A phenylalanine on an exposed helix marks this site on a bacterial DUF86 domain-containing protein. It belongs to a hydrophobic patch ringed by charged side chains, and the binder modelled against it was an antibody Fv.

Target sequence: MTPADPAVVRRKLSLIVNNLQSLESVRHIAPARYREDLFLRKGTERLLQETIEAAIDINTHLLVRGGYAPPDDYFRGFLLLAEQGILSPELAVSLAPSAGLRNRLVHEYDDLVDAIVLDAVTKLLHLYPQYVAAIERHCRSLTPPI

Starting design: VH: QVQLQQSDAELVKPGASVKISCKASGYTITDYFMHWAKQKPEQGLEWIGYILARDDHTKYNEKFKGKATLTADKSSSTAYMQLNSLTSEDSAVYFCKRDYIDHWGQGTTLTVSS VL: DIQMTQSPASLSVSVGETVTITCRASENVGRGVAWYQQKQGKSPQLLVYAADFLADGVPSRFSGSGSGTQYSLKINSLQSEDFGSYYCQHFDFFSYTFGGGTRLEIK

Backbone model:
Amino acid sequence: MTPADPAVVRRKLSLIVNNLQSLESVRHIAPARYREDLFLRKGTERLLQETIEAAIDINTHLLVRGGYAPPDDYFRGFLLLAEQGILSPELAVSLAPSAGLRNRLVHEYDDLVDAIVLDAVTKLLHLYPQYVAAIERHCRSLTPPI
Amino acid sequence: QVQLQQSDAELVKPGASVKISCKASGYTITDYFMHWAKQKPEQGLEWIGYILARDDHTKYNEKFKGKATLTADKSSSTAYMQLNSLTSEDSAVYFCKRDYIDHWGQGTTLTVSS
Amino acid sequence: DIQMTQSPASLSVSVGETVTITCRASENVGRGVAWYQQKQGKSPQLLVYAADFLADGVPSRFSGSGSGTQYSLKINSLQSEDFGSYYCQHFDFFSYTFGGGTRLEIK
Repeated sequence: MTPADPAVVRRKLSLIVNNLQSLESVRHIAPARYREDLFLRKGTERLLQETIEAAIDINTHLLVRGGYAPPDDYFRGFLLLAEQGILSPELAVSLAPSAGLRNRLVHEYDDLVDAIVLDAVTKLLHLYPQYVAAIERHCRSLTPPI
Repeated sequence: QVQLQQSDAELVKPGASVKISCKASGYTITDYFMHWAKQKPEQGLEWIGYILARDDHTKYNEKFKGKATLTADKSSSTAYMQLNSLTSEDSAVYFCKRDYIDHWGQGTTLTVSS
Repeated sequence: DIQMTQSPASLSVSVGETVTITCRASENVGRGVAWYQQKQGKSPQLLVYAADFLADGVPSRFSGSGSGTQYSLKINSLQSEDFGSYYCQHFDFFSYTFGGGTRLEIK
């Protein structure tokens, strides 16, 4: 078992935190205004995608360094962190659908329905701060004080 | 301990409205989505929608838009579902649940009879 | 929206037999599938989440499997307390569709 590198994890966490701050401005925008602004739509979609991908990268890093094989799907990656005690089962199950959203953001030929994207912003802003806190707590356990 | 306590069974006339409550205890209601589901006697479950009490964010199954209205009261830790323009097709047991893998309320039986 | 087609609708089996219930999604659901058991007059109880994770306190004779569009719940060595109704549910950020249910009766 190879210990995880907290510095690698914390760089990815900083990306998540910064993207969540940018997404906060979207949560209160009226759907009609959101639909009229192409830059806002595309920027929001990219922020969601990058946030989820950073979490997937953290999950993979922690699992591989914890002695797991790289997960064969990103949905299970969240659940396997719960098996390691890094995420609560409840939080992991709530986060895991992010993998499905990321797949749609990457692979859909047409834009996603705007209402779905706005729902996703609310869910990420609710869930991902908890993810960050859980991962930060885990990183502190890997790097004892001194 | 997490508990979801729903209001008592209701017997109502067609055309009326009803408001079913779901009181949450053992956790902070603003931290989790609250879902609602319908089950007709001897039939399957249908998802109605959810609410996040933190900011009143709701999402509805399209079938239930206009029929159901979801609200929450943070100060009493209670979620509500109002059903309007009741018909016999609305006779069912209705459940609240905290997110998908977690706790269910005990169910509220609604009977709509002439 | 995603449809979940559950089969069989009902099943009569003997104690000790192995039962398999299936759920087919109308599109790839990425393992976002849960299984519930419901006894008459009770709330549903979670058995399996995320296709193959067993919920706390659920006997190991229950197992879930599947990927893509095909998912299964298996009950090895059926016990008399296992009869009742079973439901699959798809979940993601967009959809929370239940399957039509399977009534499991002891022959």

All structures and mutation effects came from calculations that scored the interface, with nothing measured at the bench. Numbering runs sequentially along each chain, and binder residues carry the prefix VH or VL.

In the starting model, VL covered target F75, L79 and P97, with VL F93 lying between two helices. VH met target D119, K123 and H126, while its third hypervariable loop, CDR-H3, reached target E90 and V93.

The first mutant paired VH D55I with VL G32K. The aspartate had grazed target R27 and T122, and the glycine target F75. It was predicted to bind far worse and was dropped. No reliable complex emerged, so the cause was uncertain, though a long, charged lysine may have fitted poorly beside the target's aromatic ring.

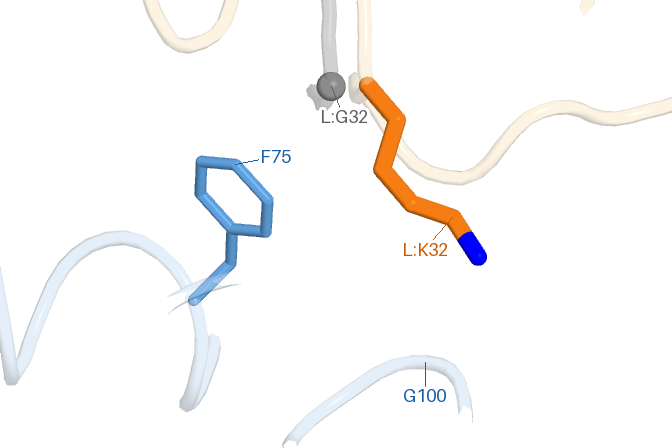
VL G32K is laid onto the earlier design's pose near target F75 and G100, with the old side chain gray, the new one orange and target residues blue. These views use one predicted model apiece and draw its polar contacts as dashes; the text goes by what most predictions agree on, which may be fewer bonds.

VH R98W/D99P changed two CDR-H3 residues that had lightly touched target E90 and S94, respectively. This mutant was far inferior by the score and was discarded. The tryptophan still only brushed target E90, the proline had no stable partner, and VL F93 gained a backbone hydrogen bond to target K123. These contacts did not explain the loss; a distorted loop was one possibility.

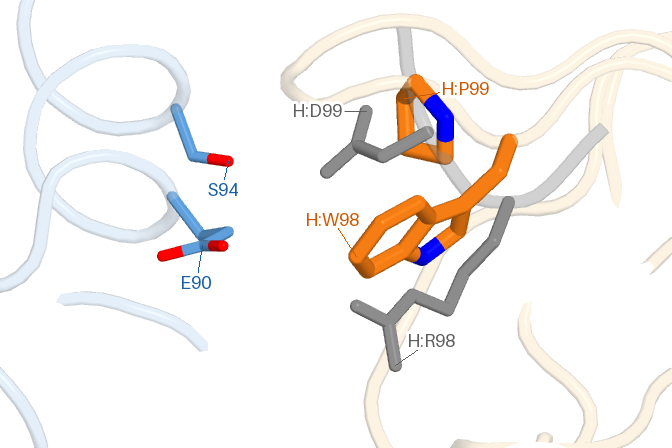
VH R98W/D99P is shown with target E90 and S94.

VL D92H/F94G replaced an aspartate that skimmed target P97, R104 and K123, and a phenylalanine resting against target R104 and I116. It came out far behind in the prediction, leaving the starting design in place. The complex could not be modelled with confidence. Glycine may have removed useful hydrophobic surface and loosened the loop, but the histidine could also have been responsible.

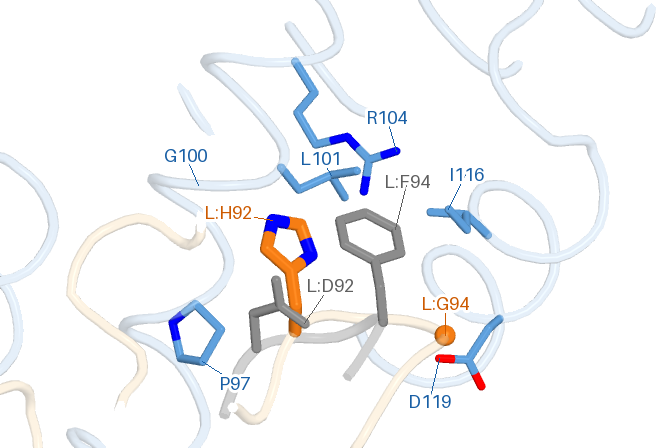
VL D92H/F94G appears with target P97, L101, R104 and I116.

Next came VH L52Y/Y100H with VL R31Y. VH L52 had lain against target H126, and VH Y100 against target V93. VL R31 had formed a salt bridge with target D73 while pressing on the similarly positive target R76. The combination was predicted to improve binding and became the best design so far.

VH Y52 contacted target T122 and hydrogen-bonded to target H126, VH H100 touched target V93 and S94, and VL Y31 spread over target D73, F75 and R76. VL F94 lost contact with target R104. Relief of charge repulsion and the new hydrogen bond were both plausible benefits, although no mutation was tested alone.

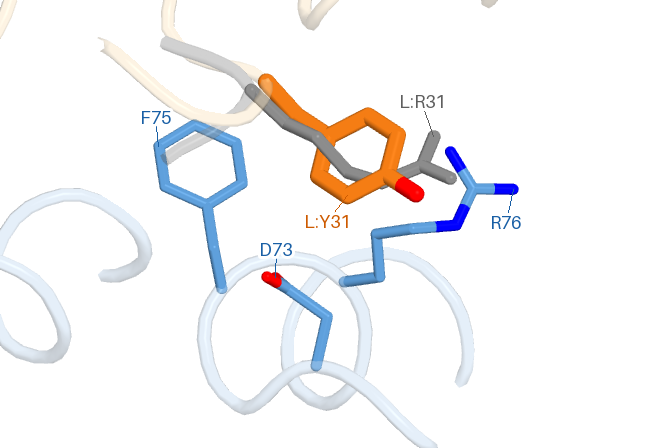
VL R31Y is drawn beside target D73, F75 and R76.

VL G30D/F53Y altered a glycine with no lasting target contact and a phenylalanine lying on target L79 and E83. The mutant was superior by the score, and both mutations were carried forward. VL Y53 kept the ring's contacts and added a hydrogen bond to target E83, a likely advantage where a hydrophobic patch meets a polar rim. VL D30 touched target F75 but approached the negative target D73, so its contribution was ambiguous.

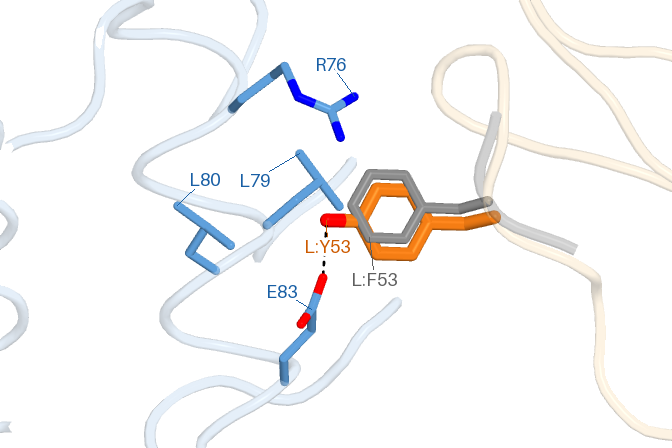
VL F53Y is shown with target R76, L79, L80 and E83.

VH F33N with VL F94Y changed two rings, the first touching target T122, K123 and H126, the second target L101, R104 and I116. The pair was predicted to be neutral and was not kept. The asparagine only grazed target K123, and the tyrosine retained target I116. VH Y52 and VH H57 lost their hydrogen bonds, but VH D55 gained one to target H126, so rearrangement may have offset the losses.

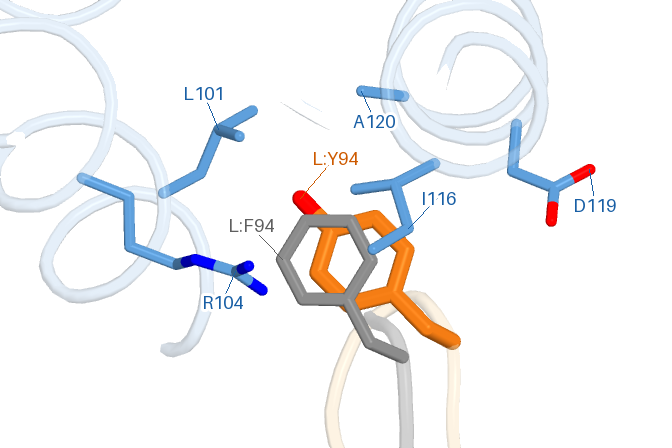
VL F94Y appears with target L101, R104 and I116.

VH Y50L with VL F91S replaced a tyrosine against target K123 and a phenylalanine spanning target F75, V93 and P97. This was predicted to impair binding and was set aside. The leucine made no persistent contact, and the serine scarcely reached target P97. A small polar residue probably covered the hydrophobic patch poorly, though losing either ring could have mattered.

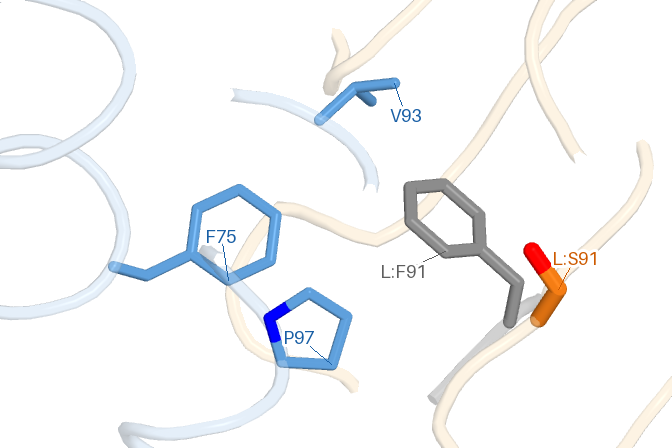
VL F91S is drawn with target F75, V93 and P97.

VH I101L was combined with VL Y31G. The isoleucine had contacted target E90 and V93, and the tyrosine target D73, F75 and R76. The mutant came out about level in the prediction, so the best design so far stood. The leucine additionally reached target P89, whereas the glycine kept only a faint touch on target F75. A gain may have cancelled a loss, or both effects may have been small.

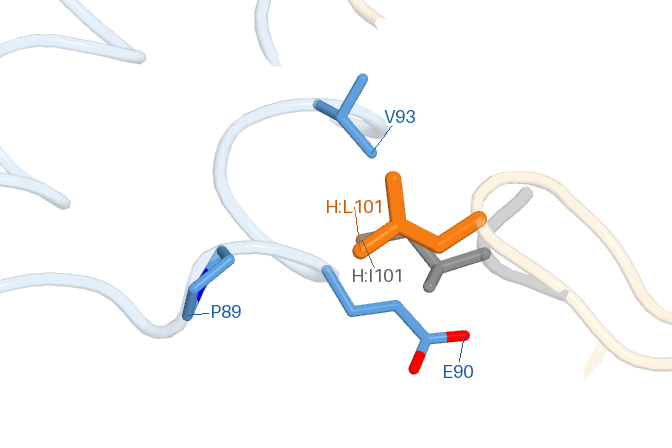
VH I101L is shown beside target P89, E90 and V93.

VH H100S with VL D30E changed a histidine resting on target S94 and the aspartate near target D73 and F75. The result was about equal by the score, and neither mutation was retained. The serine contacted target E90, while the longer glutamate traded the aspartate's contacts for a hydrogen bond to target N103. Both positions seemed able to accommodate different polar residues.

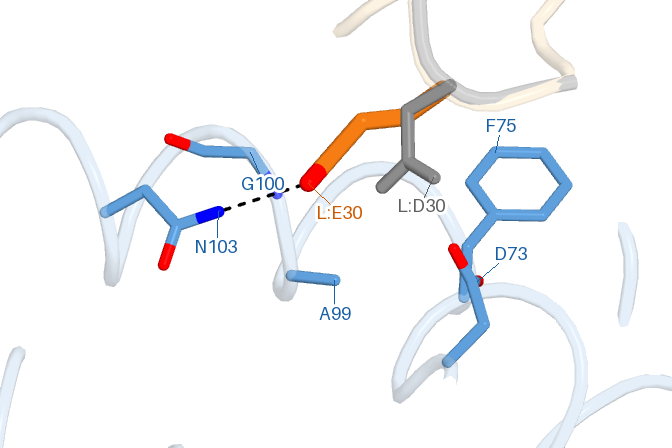
VL D30E appears with target D73, F75 and N103.

Another mutant joined VH D55Q to VL D30E/A50W. By then VH D55 formed a salt bridge with target R27, VL D30 sat by target D73 and F75, and VL A50 nestled against target F75 and L79. The set was predicted to be strongly deleterious and was rejected. It gave no trustworthy pose. Since VL D30E had been tolerated in the previous mutant, crowding by tryptophan or loss of the salt bridge seemed the likelier cause.

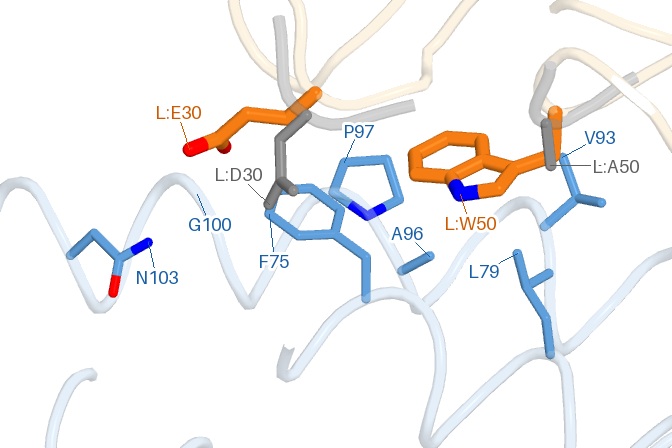
VL D30E/A50W is drawn with target F75, L79, V93 and N103.

VH I101L was then paired with VL Y96W. The isoleucine had lain on target E90 and V93, and the tyrosine had hydrogen-bonded to target K123. This mutant came out ahead in the prediction and became the best design so far. The leucine again extended to target P89, while the tryptophan had no consistent target contact. Target K123 lost its contact with VH Y50 but gained a backbone hydrogen bond with VL F93. Broader leucine packing or this rearrangement may have helped, but neither mutation was isolated.

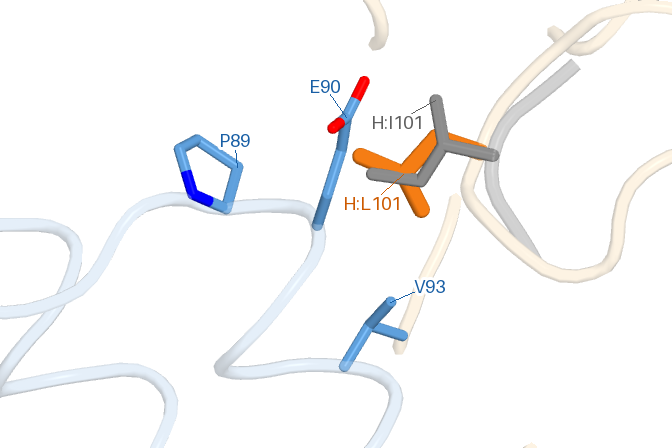
VH I101L appears with target P89, E90 and V93.

VL G32A/F93L changed the glycine skimming target F75 and the ring lodged among target P97, S98, L101, K123, L124 and L127. It was predicted to bind about as well and was not adopted. The leucine held only target P97, L101 and the backbone hydrogen bond to target K123. The alanine now rested on target F75 and VH Y50 regained target K123, perhaps compensating for the missing ring.

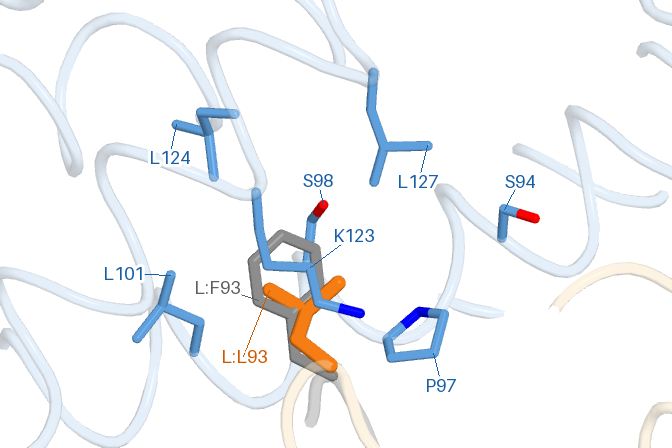
VL F93L is shown among target P97, S98, L101, K123, L124 and L127.

VL G32I/Y53M replaced the same glycine beside target F75, along with the tyrosine that touched target L79 and hydrogen-bonded to target E83. It was inferior by the score and was dropped. The methionine merely brushed target E83. The isoleucine reached target F75, A96 and P97, but VL Y31, VL A50 and VL F91 all lost contact with target F75. Its branched side chain may have wedged them away, adding to the cost of the lost hydrogen bond.

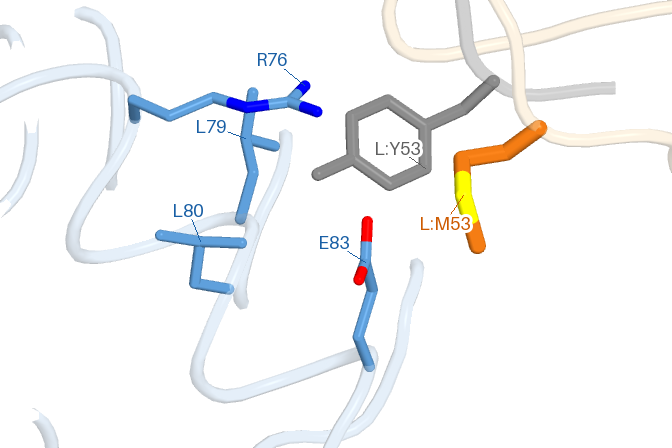
VL Y53M is drawn with target R76, L79, L80 and E83.

VL Y49N/F94L altered a framework tyrosine on target L79 and V93 and a phenylalanine on target L101, I116, D119 and A120. The mutations were predicted to be neutral together and were not kept. The asparagine retained target V93, and the leucine exchanged target L101 for target K123, suggesting that neither ring was indispensable.

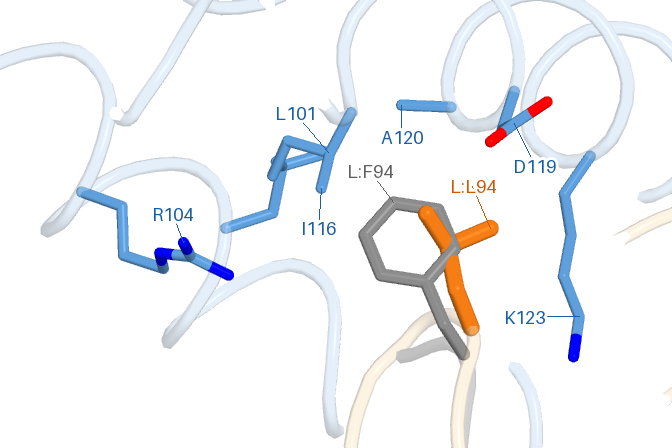
VL F94L appears with target L101, I116, D119, A120 and K123.

The best design overall carried VH L52Y/Y100H/I101L and VL G30D/R31Y/F53Y/Y96W. It was predicted to bind far better than the start, with a confidently modelled interface.

Final design: VH: QVQLQQSDAELVKPGASVKISCKASGYTITDYFMHWAKQKPEQGLEWIGYIYARDDHTKYNEKFKGKATLTADKSSSTAYMQLNSLTSEDSAVYFCKRDHLDHWGQGTTLTVSS VL: DIQMTQSPASLSVSVGETVTITCRASENVDYGVAWYQQKQGKSPQLLVYAADYLADGVPSRFSGSGSGTQYSLKINSLQSEDFGSYYCQHFDFFSWTFGGGTRLEIK

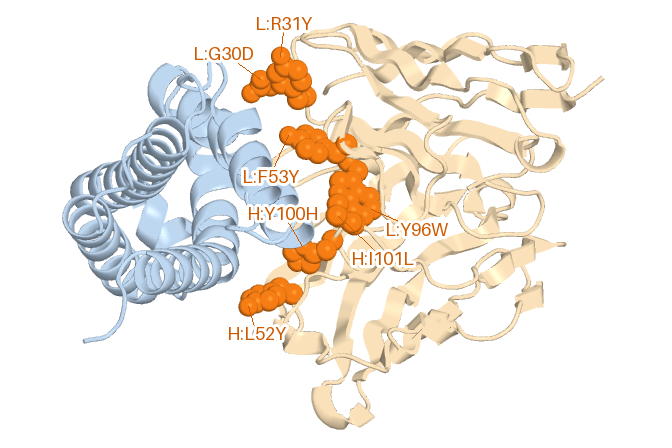
The whole final complex is shown with the target pale blue, the binder pale orange and side chains that differ from the start as orange spheres.

The predictions favored hydrophobic cover over target F75, L79, V93 and P97, with an aromatic VL F91 and small residues at VL 32 and VL 50. Phenylalanine or leucine served at VL 93 and VL 94, and leucine at VH 101 reached target P89. At the polar rim, the favored designs placed tyrosines at VH 52, VL 31 and VL 53, facing target H126, R76 and E83. Salt bridges ran from VH D55, VH K59 and VL D52 to target R27, D119 and R76, respectively.

Because mutations came in groups, the warnings remained tentative. The predictions disfavored designs with bulky residues crowding target F75, serine at VL 91, glycine at VL 94, or tryptophan and proline at the base of CDR-H3.